# Minibinder designs against ribosomal protein uL23

The target is the archaeal large ribosomal subunit protein uL23.

Target sequence: MIIKSPYVTEKVTSMIDSNDTLEFLVNTNATKPQIKKALEDLYDVDVLAVRTMITSQGQKKAVVKLAGEGSANELATRLGLL

Starting binder, the first template: DPPLRLSPAEKDRRLRNVARYRRQYQGKVAALRANPGAPDYRQRMSDDLDALGNLDVLERKYKAAVP

All structures and binding effects described here are computed predictions, not measurements.

## The target's strands and the nearby Asp46 loop

Design 1 makes the mutation Y25E in the binder's first helix, where Tyr25 rests against target Leu48. How does it stack up against the template, the best design so far, on predicted binding?

Result: Far behind it. No reliable bound structure emerges. Glutamate probably fails to replace the ring's nonpolar cover for Leu48, and its charge is costly to shield from water.

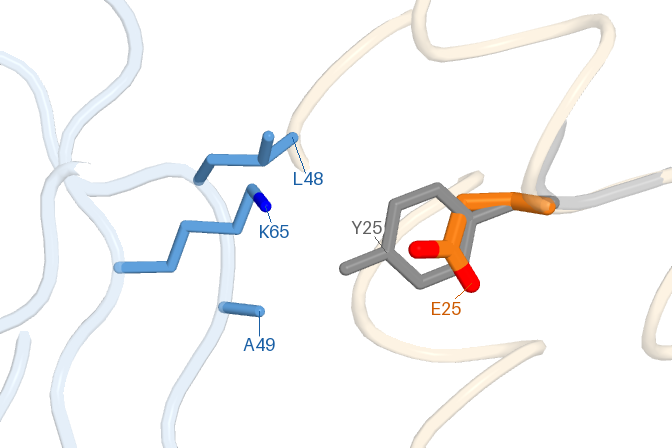
Y25E on the template's pose, with the old side chain gray, the new one orange, and target Leu48, Ala49 and Lys65 blue. Here and below, any dashes link polar atoms that lie close in one sampled model; the text follows the consensus of the predictions, so the two can differ.

Design 2 carries D47K in the second helix. Binder Asp47 forms a salt bridge with target Lys32 and lies against target Arg51. Is the mutation positive, negative or null for predicted affinity?

Result: Strongly negative, most likely. The binder cannot be placed with confidence, plausibly because attraction to two basic side chains turns into repulsion.

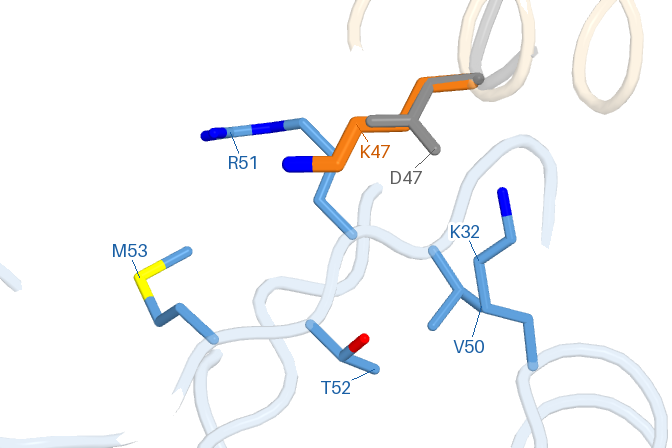
D47K on the template's pose, beside target Lys32 and Arg51.

Design 3 carries N54H. Asn54, in the binder's second helix, touches target Lys36 and Leu48 and hydrogen bonds to the Leu48 backbone. Does histidine reduce predicted affinity?

Result: Yes, predicted affinity falls sharply, and the binding geometry becomes uncertain. Histidine can form hydrogen bonds, but its bulkier ring may not meet the backbone where the small amide does.

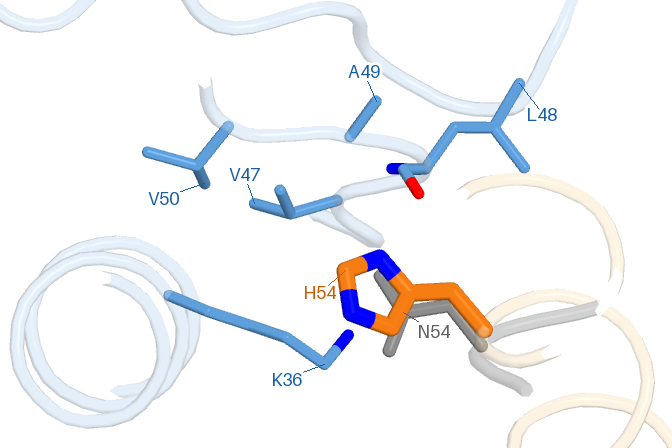
N54H near target Lys36, Val47 and Leu48.

Design 4 carries K61H, replacing a second-helix lysine that forms a salt bridge with target Asp46. How is modelled binding affected?

Result: Very negatively, with no dependable complex predicted. Histidine is shorter and mostly uncharged at neutral pH, so it is probably a poor partner for the aspartate.

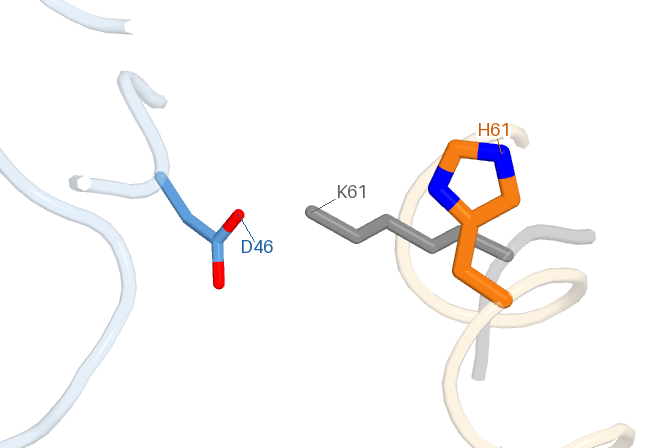
K61H beside target Asp46.

Design 5 carries N54Y, replacing the binder amide that touches target Lys36 and bonds to the backbone of target Leu48. Is it expected to help, hurt or be neutral?

Result: It is expected to hurt badly, and the binder finds no settled position. As with histidine, a ring seems ill suited to this close approach to the target's strand.

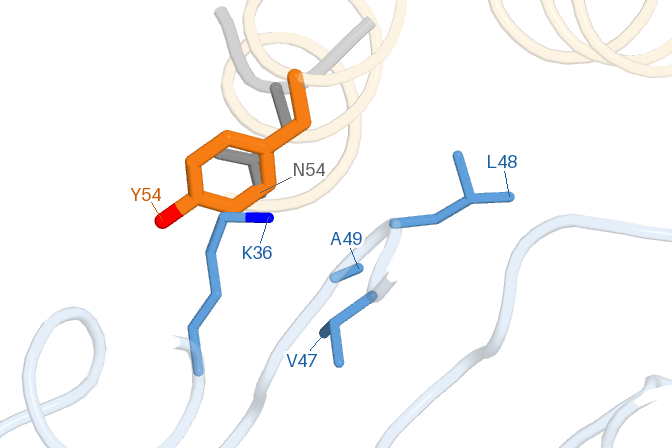
N54Y near target Lys36, Leu48 and Ala49.

Design 6 carries K61R, keeping the positive charge with which binder Lys61 pairs with target Asp46. How does it compare with the template on predicted binding?

Result: Far behind, without a trustworthy bound model. Charge alone is apparently insufficient. Arginine's longer reach and broad, flat tip may fit less well than lysine's compact amine.

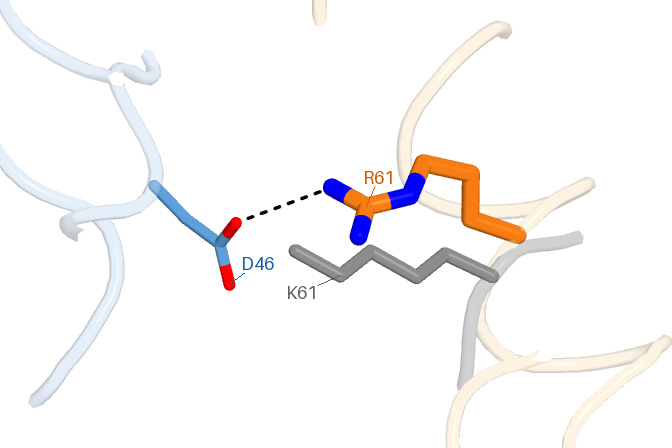
K61R beside target Asp46.

## The target loops at Asp46 and Ala67

Design 7 combines D1S and R14K. Asp1, at the binder's tip, has no lasting target contact, while Arg14 in the first helix forms a salt bridge with target Asp46. Is the pair positive, negative or null for predicted affinity?

Result: Positive, most likely. Neither Ser1 nor Lys14 holds a steady contact, so the contacts do not explain the predicted gain, and neither mutation can be credited alone. Both enter the template.

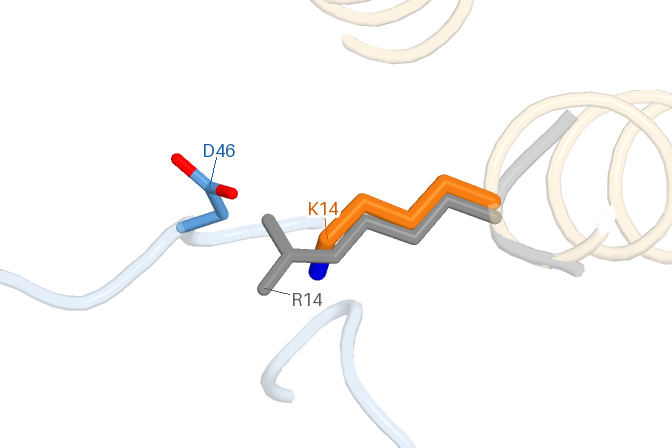
R14K beside target Asp46.

Design 8 combines N17R and Y62N. Binder Asn17, in the first helix, hydrogen bonds to the backbone of target Ala67. Binder Tyr62, in the second, leans on target Asp46 and hydrogen bonds to it. Does the pair reduce predicted affinity?

Result: Yes, predicted affinity drops steeply, and no clear binding arrangement remains. The pair may disturb the hold on both target loops, though the two effects cannot be separated.

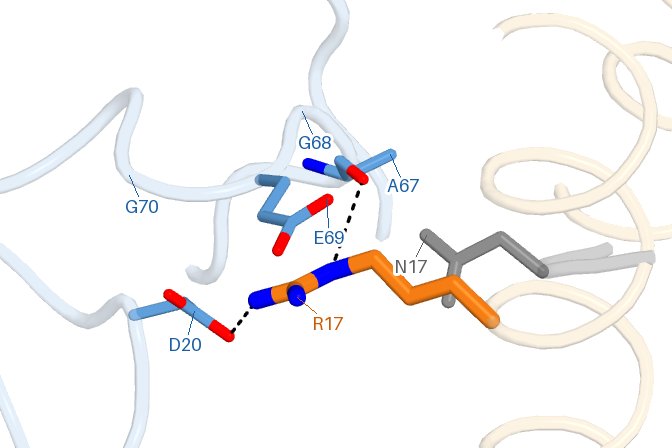
N17R near target Ala67, Gly68 and Glu69.

Design 9 carries L58M in the second helix, where binder Leu58 touches target Asp46. How is modelled binding affected?

Result: Positively. Met58 keeps the Asp46 contact and also reaches target Leu48 and Ala67, although binder Asn54 stops packing against Leu48. The longer, flexible side chain probably fills the space between strand and loops better than branched leucine. L58M joins the template.

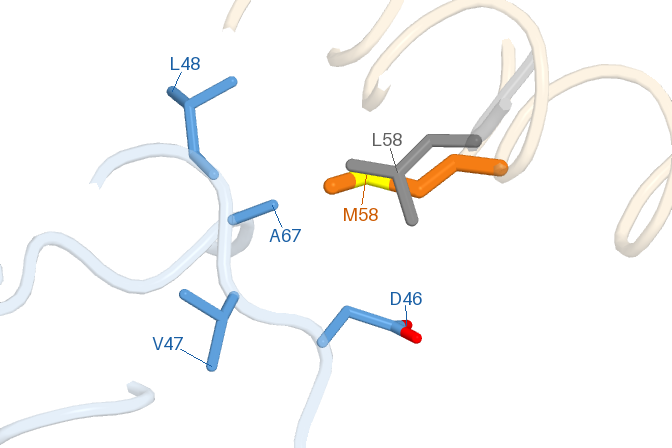
L58M among target Asp46, Leu48 and Ala67.

Design 10 carries K61Y, putting an aromatic ring in place of the binder lysine paired with target Asp46. Is it predicted to help, hurt or be neutral?

Result: It is predicted to hurt greatly, leaving the complex poorly defined. Tyrosine cannot form the salt bridge. Together with histidine and arginine, it suggests that both lysine's charge and its shape matter.

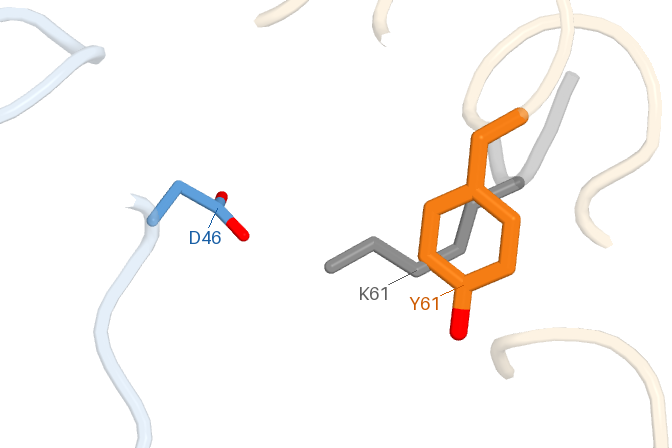
K61Y beside target Asp46.

## Target Leu48 and the charges around it

Design 11 applies Y25E to the template that now holds Ser1, Lys14 and Met58. Binder Tyr25 still lies against target Leu48. Where does this design stand on predicted binding?

Result: Far behind the template, again with no reliable placement. The added packing from Met58 apparently cannot make up for exchanging a ring for a charge beside Leu48.

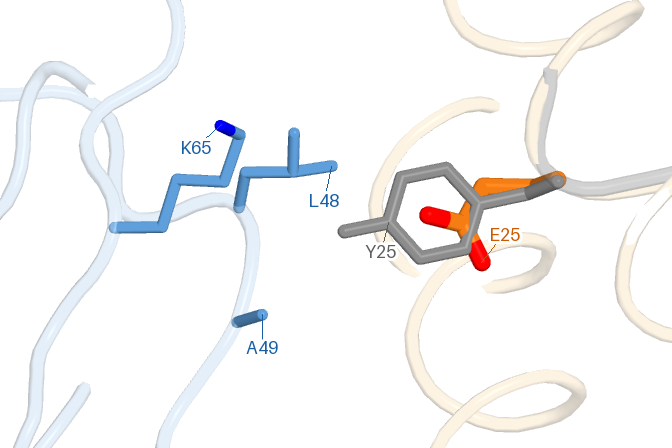
Y25E on the template's pose, near target Leu48, Ala49 and Lys65.

Design 12 combines D47N and A51E in the second helix. Binder Asp47 pairs with target Lys32, and binder Ala51 only grazes target Leu48. Is the combination positive, negative or null for predicted affinity?

Result: Strongly negative, most likely, and the bound structure is uncertain. Asparagine removes the charge facing Lys32, while glutamate adds bulk and charge near nonpolar Leu48. Either or both could be responsible.

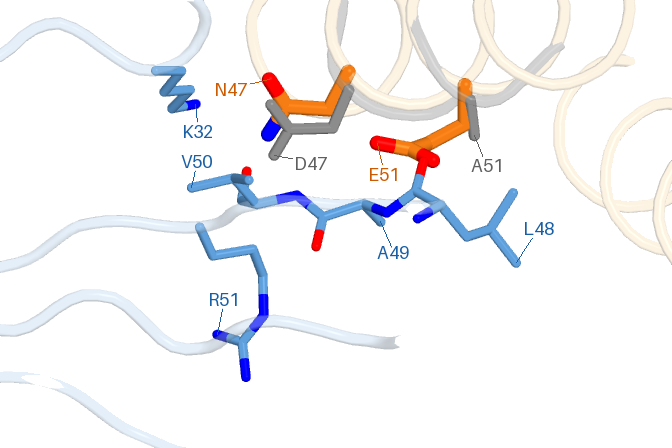
D47N and A51E on the template's pose, near target Lys32, Leu48 and Arg51.

Design 13 carries Y62H, changing the binder ring that touches and hydrogen bonds to target Asp46. Does it reduce predicted affinity?

Result: No, predicted affinity seems steady. His62 keeps the hydrogen bond but loses the packing. Binder Lys14 gains a salt bridge with Asp46, and binder Tyr21 trades contact with target Lys65 for a hydrogen bond to the backbone of target Gly68. These shifts may roughly cancel. The template keeps Tyr62.

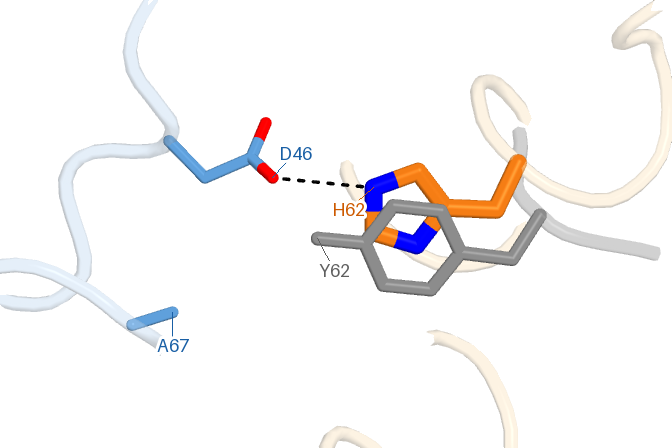
Y62H near target Asp46 and Ala67.

Design 14 combines D47K and L55H in the second helix. Binder Asp47 forms a salt bridge with target Lys32, and binder Leu55 sits against target Leu48. How is modelled binding affected?

Result: Very negatively, with no convincing bound arrangement. The charge reversal was damaging alone in design 2 and may suffice here. A polar histidine beside Leu48 could add to the cost, but its effect is not isolated.

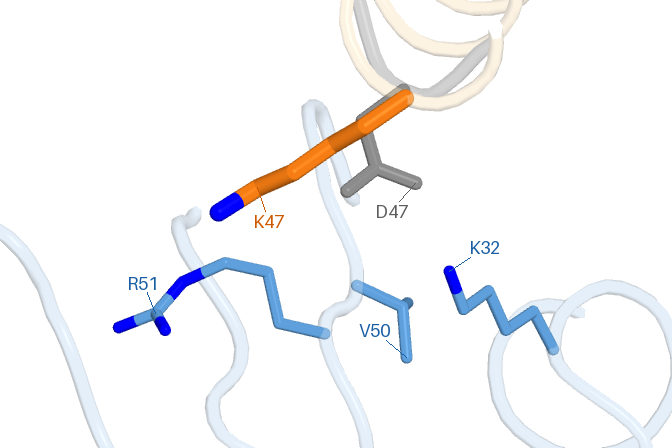
D47K on the template's pose, near target Lys32, Val50 and Arg51.

Design 15 carries V57E. Val57, in the binder's second helix, makes no persistent contact with the target. How does this design stack up against the template on predicted binding?

Result: Ahead of it. Glu57 reaches a target helix and forms a salt bridge with Lys36. It also comes near the like charge of target Glu40, but the attraction seems to outweigh that repulsion. V57E is carried forward.

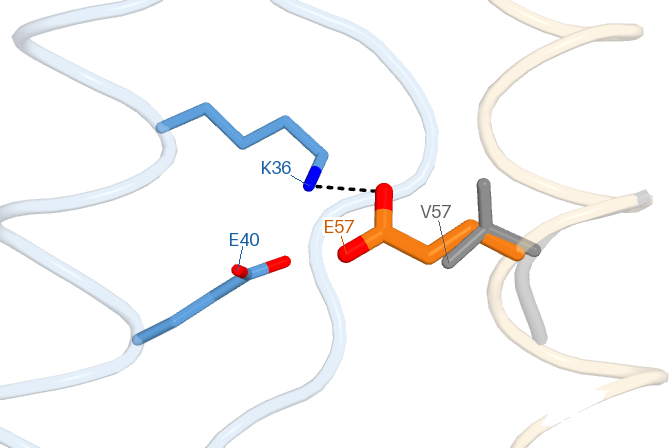
V57E beside target Lys36 and Glu40.

Design 16 combines M58L and K61R. Binder Met58 touches target Asp46, Leu48 and Ala67, while binder Lys61 pairs with Asp46. Is the combination positive, negative or null for predicted affinity?

Result: Strongly negative, most likely. Leu58 touches only Asp46. Arg61 keeps the salt bridge, binder Asp47 gains contact with target Arg51, and binder Asp50 pairs with target Lys32, yet these do not compensate. Designs 6 and 9 suggest that both mutations contribute, perhaps through poorer fit and lost packing.

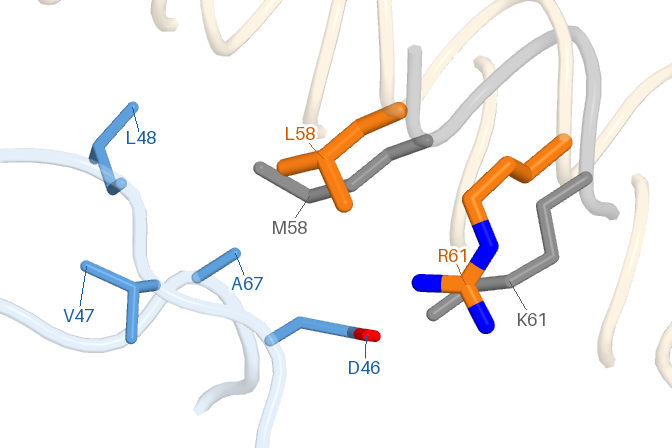
M58L and K61R near target Asp46, Leu48 and Ala67.

Design 17 carries L55V, shortening a binder side chain that rests on target Leu48. Does it reduce predicted affinity?

Result: No, predicted affinity increases. Val55 only brushes Leu48, but binder Asn54 regains its packing there. Binder Tyr21 also gains a hydrogen bond to the backbone of target Gly68, and binder Asp50 a salt bridge with target Lys32. The smaller side chain may let both helices settle better against the target. L55V joins the template.

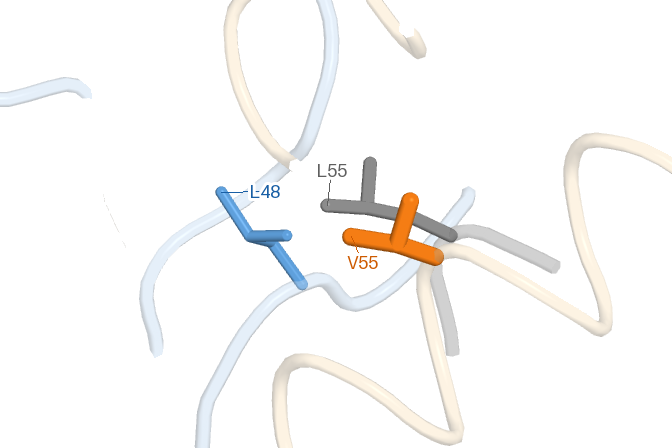
L55V beside target Leu48.

Design 18 combines Y21N and N54M. Binder Tyr21, in the first helix, covers target Leu48 and Ala67 and hydrogen bonds to the Gly68 backbone. Binder Asn54 touches target Lys36 and Leu48 and bonds to the Leu48 backbone. How is modelled binding affected?

Result: Very negatively. Asn21 still touches Leu48 and now bonds to the Ala67 backbone, while Met54 keeps the packing but loses the hydrogen bond. Binder Lys14 gains a salt bridge with target Asp46, and binder Asn17 gains contacts with target Gly68 and Glu69, but binder Asp50 and Glu57 lose their salt bridges. Losing the ring, the amide or both may shift the binder into a poorer position. Neither mutation is kept.

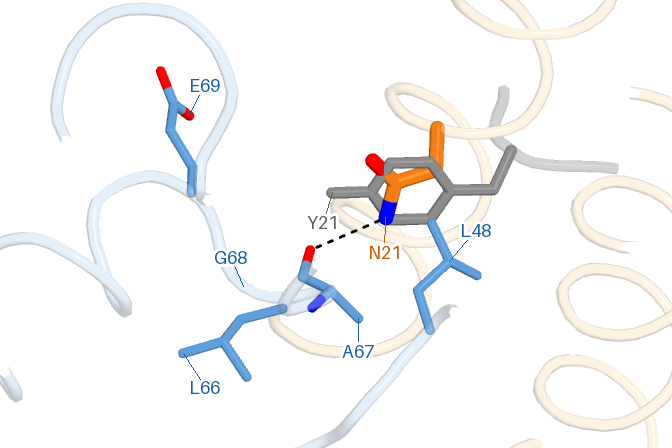
Y21N near target Leu48, Ala67, Gly68 and Glu69.

## The whole interface

Design 17 is the best overall. It carries D1S, R14K, L55V, V57E and L58M, has a confidently modelled interface, and is predicted to bind far better than the starting binder.

Final sequence: SPPLRLSPAEKDRKLRNVARYRRQYQGKVAALRANPGAPDYRQRMSDDLDALGNVDEMERKYKAAVP

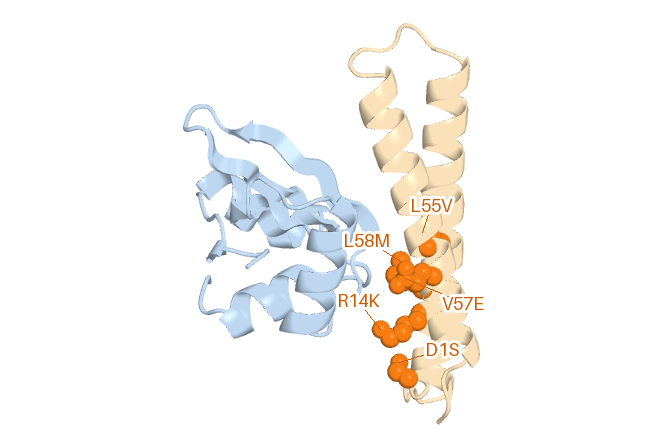
The final complex, with the target pale blue, the binder pale orange, and side chains that differ from the start as orange spheres.

The predictions favor a binder that surrounds target Leu48 with well-fitted, uncharged side chains: Tyr21 and Tyr25 from the first helix, and Asn54 and flexible Met58 from the second. Tyr21 and Asn54 also hydrogen bond to the target backbone. At binder position 55, valine is favored over leucine despite making less direct contact.

Around this patch, they favor complementary charges. Binder Asp47 and Asp50 face target Lys32, binder Glu57 faces target Lys36, and binder Lys61 faces target Asp46. Binder position 62 adds a hydrogen bond to Asp46, with tyrosine and histidine serving about equally well.

The predictions disfavor glutamate at binder position 25, a positive charge at 47, and rings in place of the small amide at 54. They also disfavor every replacement tried for Lys61, even arginine, which keeps its charge.